# Substitutions in a minibinder for exodeoxyribonuclease III

The target is exodeoxyribonuclease III from *Mucilaginibacter* sp. SP1R1.

Target sequence: MPSDLDIYKPEKYKDNALFGPESRKLWRELIKSGWTDAIRKLHPNEPIYTFWDYLRNAYGRNAGLRLDHFLLNELLVGRLKAIGVDKDVRGREHSSDHAPVWMELKEE

Starting binder, a minibinder of 74 residues: MRIRLEVDRDGEPRVIIQRGDEPPVVVRRDDPSPDLSDADHLIALAVTSEEHLEAARAASPEALRQGHAIPVPR

Co-folded model of the target and the binder:
Amino acid sequence: MPSDLDIYKPEKYKDNALFGPESRKLWRELIKSGWTDAIRKLHPNEPIYTFWDYLRNAYGRNAGLRLDHFLLNELLVGRLKAIGVDKDVRGREHSSDHAPVWMELKEE
Amino acid sequence: MRIRLEVDRDGEPRVIIQRGDEPPVVVRRDDPSPDLSDADHLIALAVTSEEHLEAARAASPEALRQGHAIPVPR
């Protein structure tokens, strides 16, 4: 997971290897190698989640995680217009526990 | 154009590419990922299992194979 912005109550995940400092360091190195995290490009400081567990009314409490990502190469980054998460889809009956992530790209 | 990353109830990711009024193109995890190093492209990555944890530990280009490498038309 990239950062604390991606985790509801990060202290509850401190012992989880997926969300720990080793995983975060590796994510930062991936970004430094030339990939752009599209959600963070357009929303650098905003908590944005893509996943809410079915249990314990996580959706109603907005107790989510950002588990879905678009990584853009350097040639594509300049075409990024907008990005978002269809959270209301996650709230429908029989939904997935992941919400759709969408982005809009300029056409050339 | 609009690109969507969706994960169904069974945990299977797919990417849907919608370009204007053209029929949507659907890309799934097992579809081939061509070499696009000199073109506009993206990786769509959804953490749905322990595979993402293994990819994060590797900290390598192999981690990106958990995602969908997708060419983006101009």

The structures described here are computed models, and the changes in binding are likewise a model's predictions, not laboratory observations.

## Strand 4 and the first helix

The first candidate carries two substitutions in the binder: L to Y at position 45, in strand 4, and P to W at position 73, in the C-terminal loop. Together they are predicted to be tolerated, with no real change in binding, and the starting design remains the running best. L45 lies against the target's H69 and pairs with it backbone to backbone. Y45 keeps that pairing but rests its ring on the target's W27. W73 loses the backbone hydrogen bond that P73 makes to the target's R79 and finds no lasting contact of its own. One reading is that the new aromatic contact at 45 offsets the loss at 73.

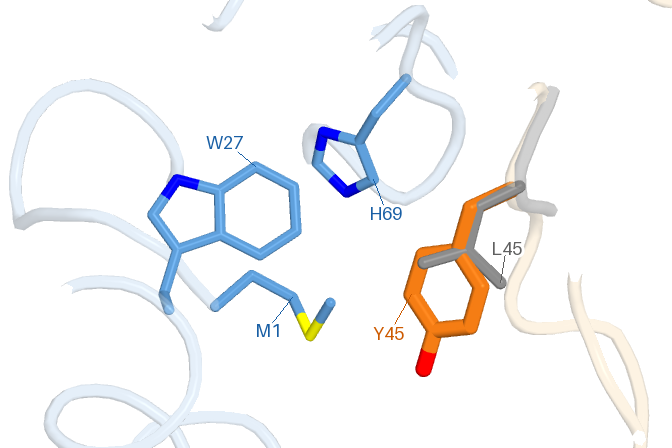
Close-up of L to Y at position 45, with the old side chain in gray, the new one in orange and the target's M1, W27 and H69 in blue. Only one of the repeated predictions is pictured each time, with dashes for its possible hydrogen bonds; some don't hold up in repeat predictions, and the text doesn't count them.

The next candidate combines S to D at position 49 with H to L at position 52, both in helix 1. Computed binding goes up, and this pair becomes the running best. In the starting design neither S49 nor H52 has a lasting contact with the target. D49 now hydrogen-bonds to the target's H69 and pairs through its backbone with L67, while L52 settles among S23, L26 and W27. A nonpolar side chain probably suits that largely hydrophobic patch better than histidine does. The binder also shifts on the target, so the gain cannot be divided between the two substitutions.

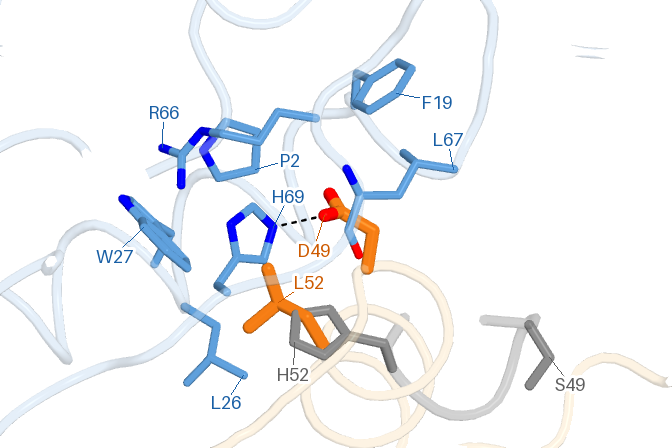
Close-up of S to D at position 49 and H to L at position 52, with the old binder laid onto the new pose and the target's P2, F19, L26, W27, R66, L67 and H69 drawn.

V to I at position 47, in strand 4, and A to I at position 56, in helix 1, come together in the next candidate. The pair is predicted to weaken binding, and the running best is kept. After the shift, V47 pairs backbone to backbone with the target's H69 and lies against it. I47 is left with only loose contacts around L67, D68 and H69. I56 still meets L26 but no longer touches E22, and the neighboring binder residue R57 loses its salt bridge with that same glutamate. The larger side chains may fit less well here, though the model does not show which one matters more.

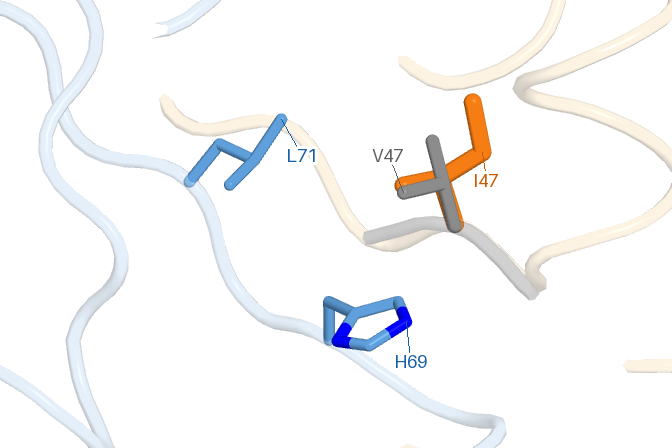
Close-up of V to I at position 47, with the target's H69 and L71 drawn.

## The paired strands

L to F at position 5, in strand 1, is joined by L to R at position 42, at the start of strand 4. This candidate outperforms the running best in silico and replaces it. F5 keeps every contact of L5: packing against the target's D68 and F70, and backbone pairing with V101. R42 still covers L75 and L76, as L42 does, and adds a salt bridge with E108, although it also sits near the like-charged R79. The new charge pair is a plausible source of the gain, but the phenylalanine arrives with it and may contribute.

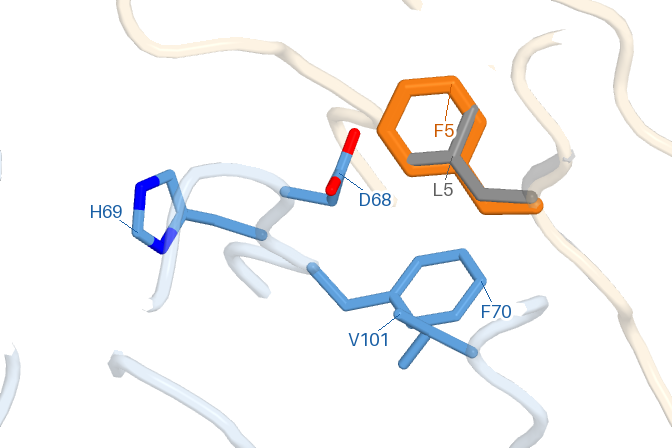
Close-up of L to F at position 5, with the target's D68, H69, F70 and V101 drawn.

Another candidate has A to V at position 46, in strand 4, and E to A at position 50, in helix 1. Binding is predicted to stay level, so the running best does not change. V46 rests on the target's F70 just as A46 does. Position 50 only grazes L18, whether it holds glutamate or alanine. With so little contact there, losing the charge plausibly costs little.

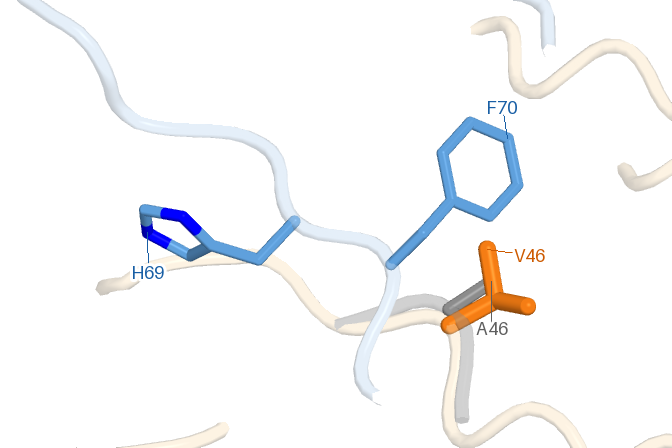
Close-up of A to V at position 46, with the target's H69 and F70 drawn.

Phenylalanine then replaces two residues at once, A at position 44 in strand 4 and L at position 64 in helix 2. The result is predicted to be harmless but no improvement, and the running best stays. A44 has only light contact with the target, whereas F44 lies firmly against F70, L72, L76 and M103. F64 remains at the margin near L30, much as L64 does. Elsewhere, binder residues R4, I43 and V47 each give up a packing contact, with W102, N73 and H69 respectively. Those losses may cancel what the larger ring gains.

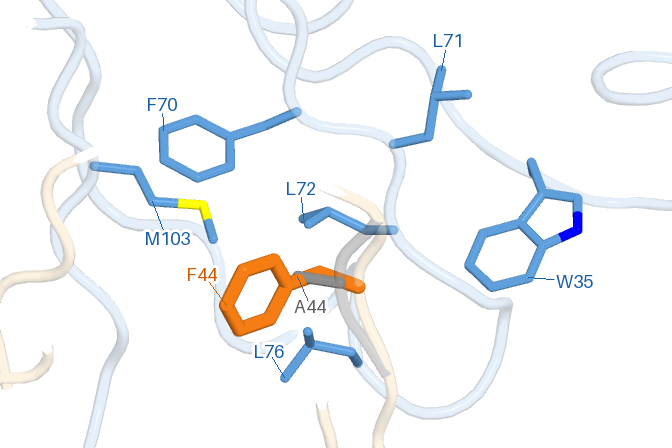
Close-up of A to F at position 44, with the target's W35, F70, L71, L72, L76 and M103 drawn.

## Around the strand 4 entrance

R to L at position 42 and D to G at position 49 make up the next candidate. It underperforms in silico, and the running best is retained. L42 keeps its packing on the target's L75 and L76 but has no salt bridge with E108. G49 keeps the backbone pairing with L67 and loses the side-chain hydrogen bond to H69. Both substitutions remove a charged side chain with a polar partner, which probably explains the drop, though not how much each one contributes.

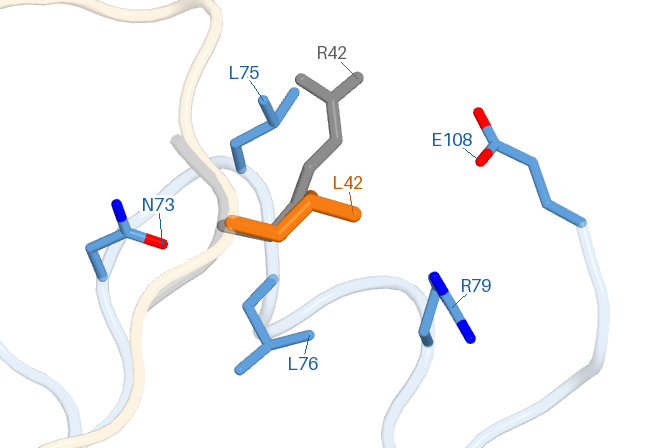
Close-up of R to L at position 42, with the target's N73, L75, L76, R79 and E108 drawn.

In a further candidate, H to R at position 41, in the loop before strand 4, accompanies R to L at position 42. The pair is predicted to be severely damaging, and the running best stands. R41 loses the backbone hydrogen bond that H41 makes to the target's N73, and L42 again lacks the salt bridge with E108. The binder also moves: I43 gives up its backbone pairing with N73 and its packing on W35, while F5 leaves F70. Moving the positive charge from 42 to 41 apparently does not preserve its benefit, but the shift in pose prevents a cleaner account.

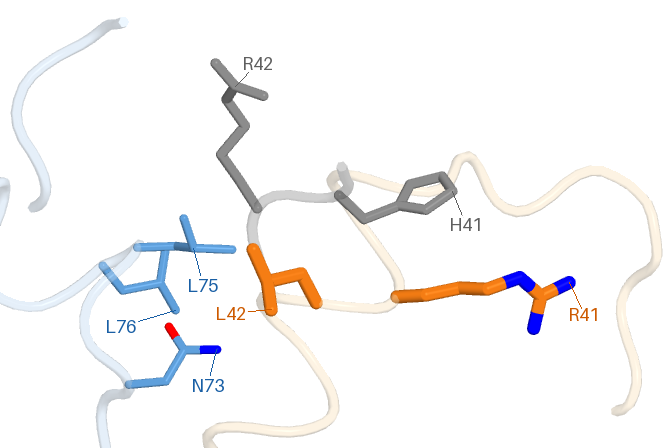
Close-up of H to R at position 41 and R to L at position 42, with the old binder laid onto the new pose and the target's N73, L75 and L76 drawn.

A to P at position 39, in the same loop, is paired with R to I at position 65, in helix 2. Computed binding goes up, and this candidate is the new running best. P39 comes only lightly near the target's L75, where A39 makes no lasting contact. R65 merely brushes W35, but I65 packs against both L30 and W35. A hydrophobic side chain is the natural match for those two residues, so position 65 offers the clearer explanation, although proline's share is not isolated.

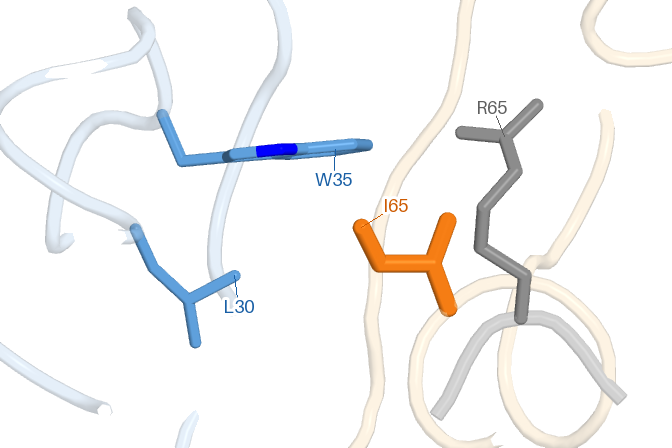
Close-up of R to I at position 65, with the target's L30 and W35 drawn.

## Strand 1 and the helices

R to Q at position 2, in strand 1, and A to L at position 56, in helix 1, are tried together. They are predicted to be harmful, and the running best is unchanged. Q2 still lies on the target's W102, and L56 still meets E22 and L26. Nearby, L52 loses S23, I65 loses L30 and V47 loses H69. The contacts at the two substituted positions do not explain the result; crowding from the larger L56 is one possibility.

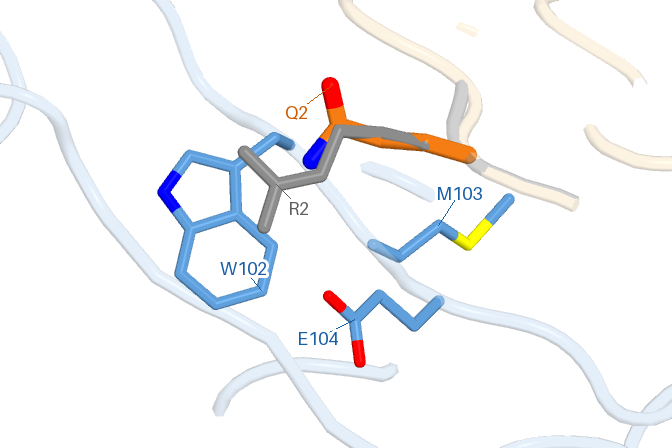
Close-up of R to Q at position 2, with the target's W102, M103 and E104 drawn.

Next come R to E at position 42 and E to D at position 50. Computed binding holds steady, and the running best is not replaced. E42 still packs on the target's L75 and L76, but its salt bridge is now with R79 instead of E108. D50 stays at the edge near L18, like E50. The target presents both charges around position 42, which likely lets either sign find a partner.

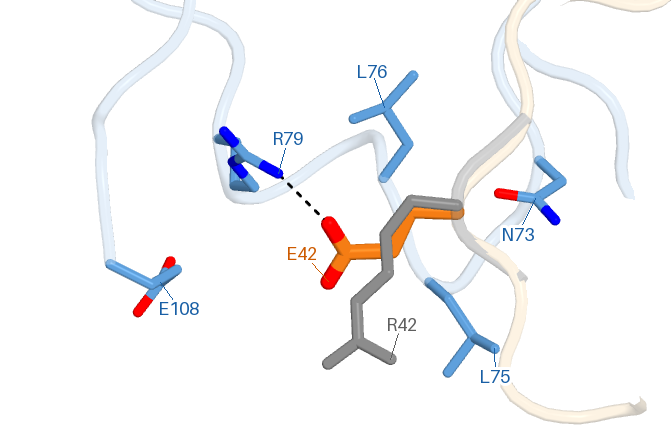
Close-up of R to E at position 42, with the target's N73, L75, L76, R79 and E108 drawn.

E to L at position 6, in strand 1, and L to F at position 53, in helix 1, form another candidate. Both are predicted to be tolerated, and the running best carries on. L6 rests on the target's P100 as E6 does, and F53 covers A17 and L18 as L53 does. The salt bridge between the binder's R57 and the target's E22 disappears without a visible penalty. Each position seems to accept a change of side chain because its packing survives.

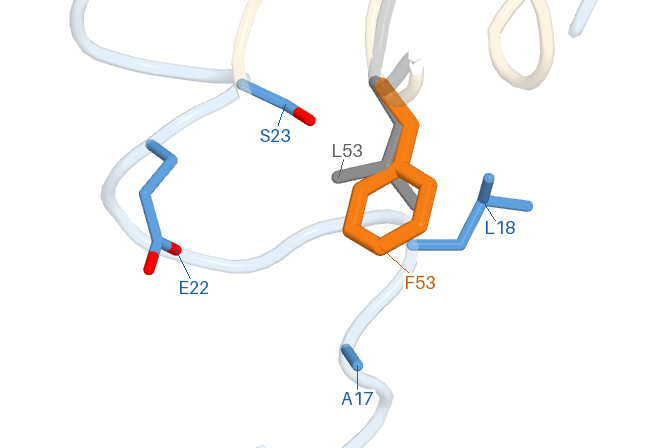
Close-up of L to F at position 53, with the target's A17, L18, E22 and S23 drawn.

D to E at position 49 is combined with I to S at position 65. This weakens predicted binding, and the running best is kept. E49 retains the contacts of D49 with the target's M1, L67 and H69 and adds hydrogen bonds to S23 and W27. S65, by contrast, loses all lasting contact with L30 and W35. Small, polar serine is a poor substitute for isoleucine against those residues, which probably outweighs the extra bonds at 49.

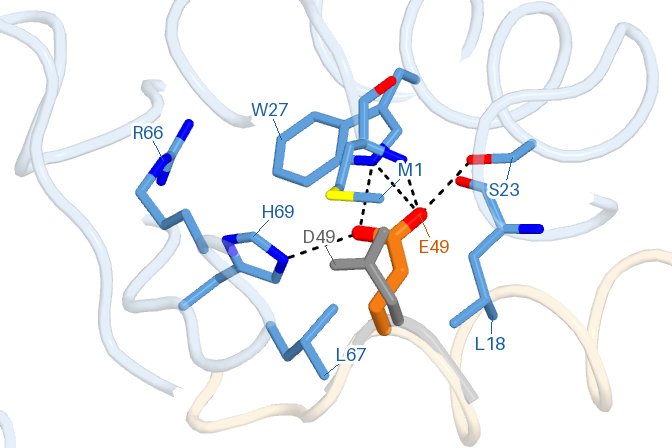
Close-up of D to E at position 49, with the target's M1, L18, S23, W27, R66, L67 and H69 drawn.

A to K at position 44 and I to F at position 65 follow. The predicted loss of binding is large, and the running best remains. K44 lies against the target's L72, L76 and M103, while F65 keeps W35 but loses L30. R42 also comes away from L75 and L76. A charged lysine among hydrophobic side chains is a likely problem, though F65 may share the blame.

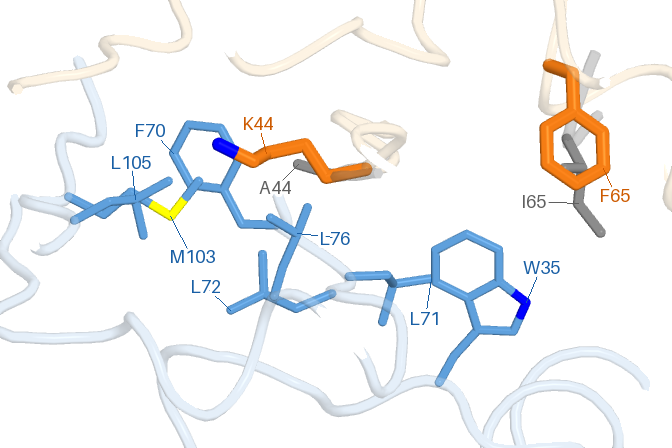
Close-up of A to K at position 44 and I to F at position 65, with the target's W35, F70, L71, L72, L76, M103 and L105 drawn.

## The middle of strand 4 and the end of strand 1

One candidate has E to N at position 6 and I to M at position 43, in strand 4. It is predicted to be neutral, leaving the running best in place. N6 still rests on the target's P100. M43 keeps the packing on W35 and N73 as well as the backbone hydrogen bonds to N73. Methionine is also nonpolar and of similar size, which fits the lack of change.

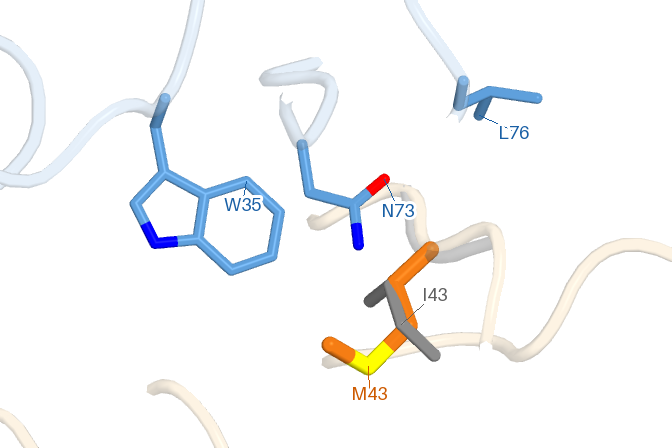
Close-up of I to M at position 43, in the candidate with E to N at position 6, with the target's W35, N73 and L76 drawn.

The same I to M at position 43 appears again, now with D to M at position 8, near the end of strand 1. Once more the effect on computed binding is negligible, and the running best holds. M43 reproduces the contacts of I43. M8 loses the backbone hydrogen bond to the target's S96 and only skims that residue, while R9 beside it no longer packs on S95. This edge of the interface apparently contributes little to the prediction.

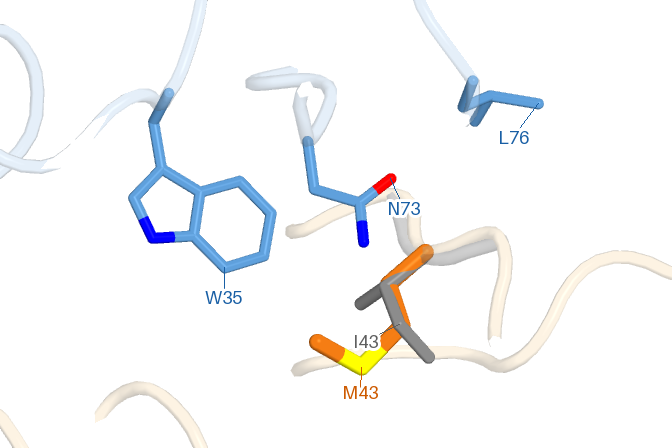
Close-up of I to M at position 43, in the candidate with D to M at position 8, with the target's W35, N73 and L76 drawn.

## The assembled interface

The last running best is the overall best. It differs from the starting design by L5F, A39P, L42R, S49D, H52L and R65I, and its computed binding is far stronger than that of the start.

Final binder: MRIRFEVDRDGEPRVIIQRGDEPPVVVRRDDPSPDLSDPDHRIALAVTDEELLEAARAASPEALIQGHAIPVPR

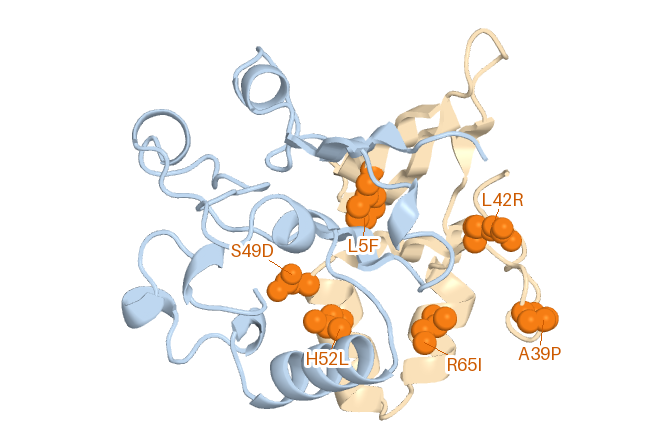
The whole final complex, with the target in pale blue, the binder in pale orange and the side chains that differ from the start as orange spheres.

## What this target wants from a binder

The predictions favor a binder whose strand 1 pairs with the target's V101, M103 and L105, and whose strand 4 pairs with H69, L71 and N73. Hydrophobic side chains suit the faces of these strands: I3 and F5 both reach F70, and position 43 accepts isoleucine or methionine against W35.

Position 42 favors a charged side chain that also covers L75 and L76. Arginine and glutamate score alike, while both candidates that return to leucine do worse, each with a second substitution. Position 49 appears to favor an acid near H69 and L67, but its variants are never tested alone.

In the helices, leucine at 52 suits S23, L26 and W27, and isoleucine at 65 suits L30 and W35. Serine and phenylalanine at 65 both appear in weaker candidates. Alanine at 56 looks preferable to isoleucine or leucine, again with other substitutions present. Position 53 accepts leucine or phenylalanine over A17 and L18.

The predictions advise against lysine at 44, where alanine and phenylalanine are both tolerated, and against arginine at 41, though neither is isolated. Positions 6, 8 and 50 tolerate change and offer little leverage.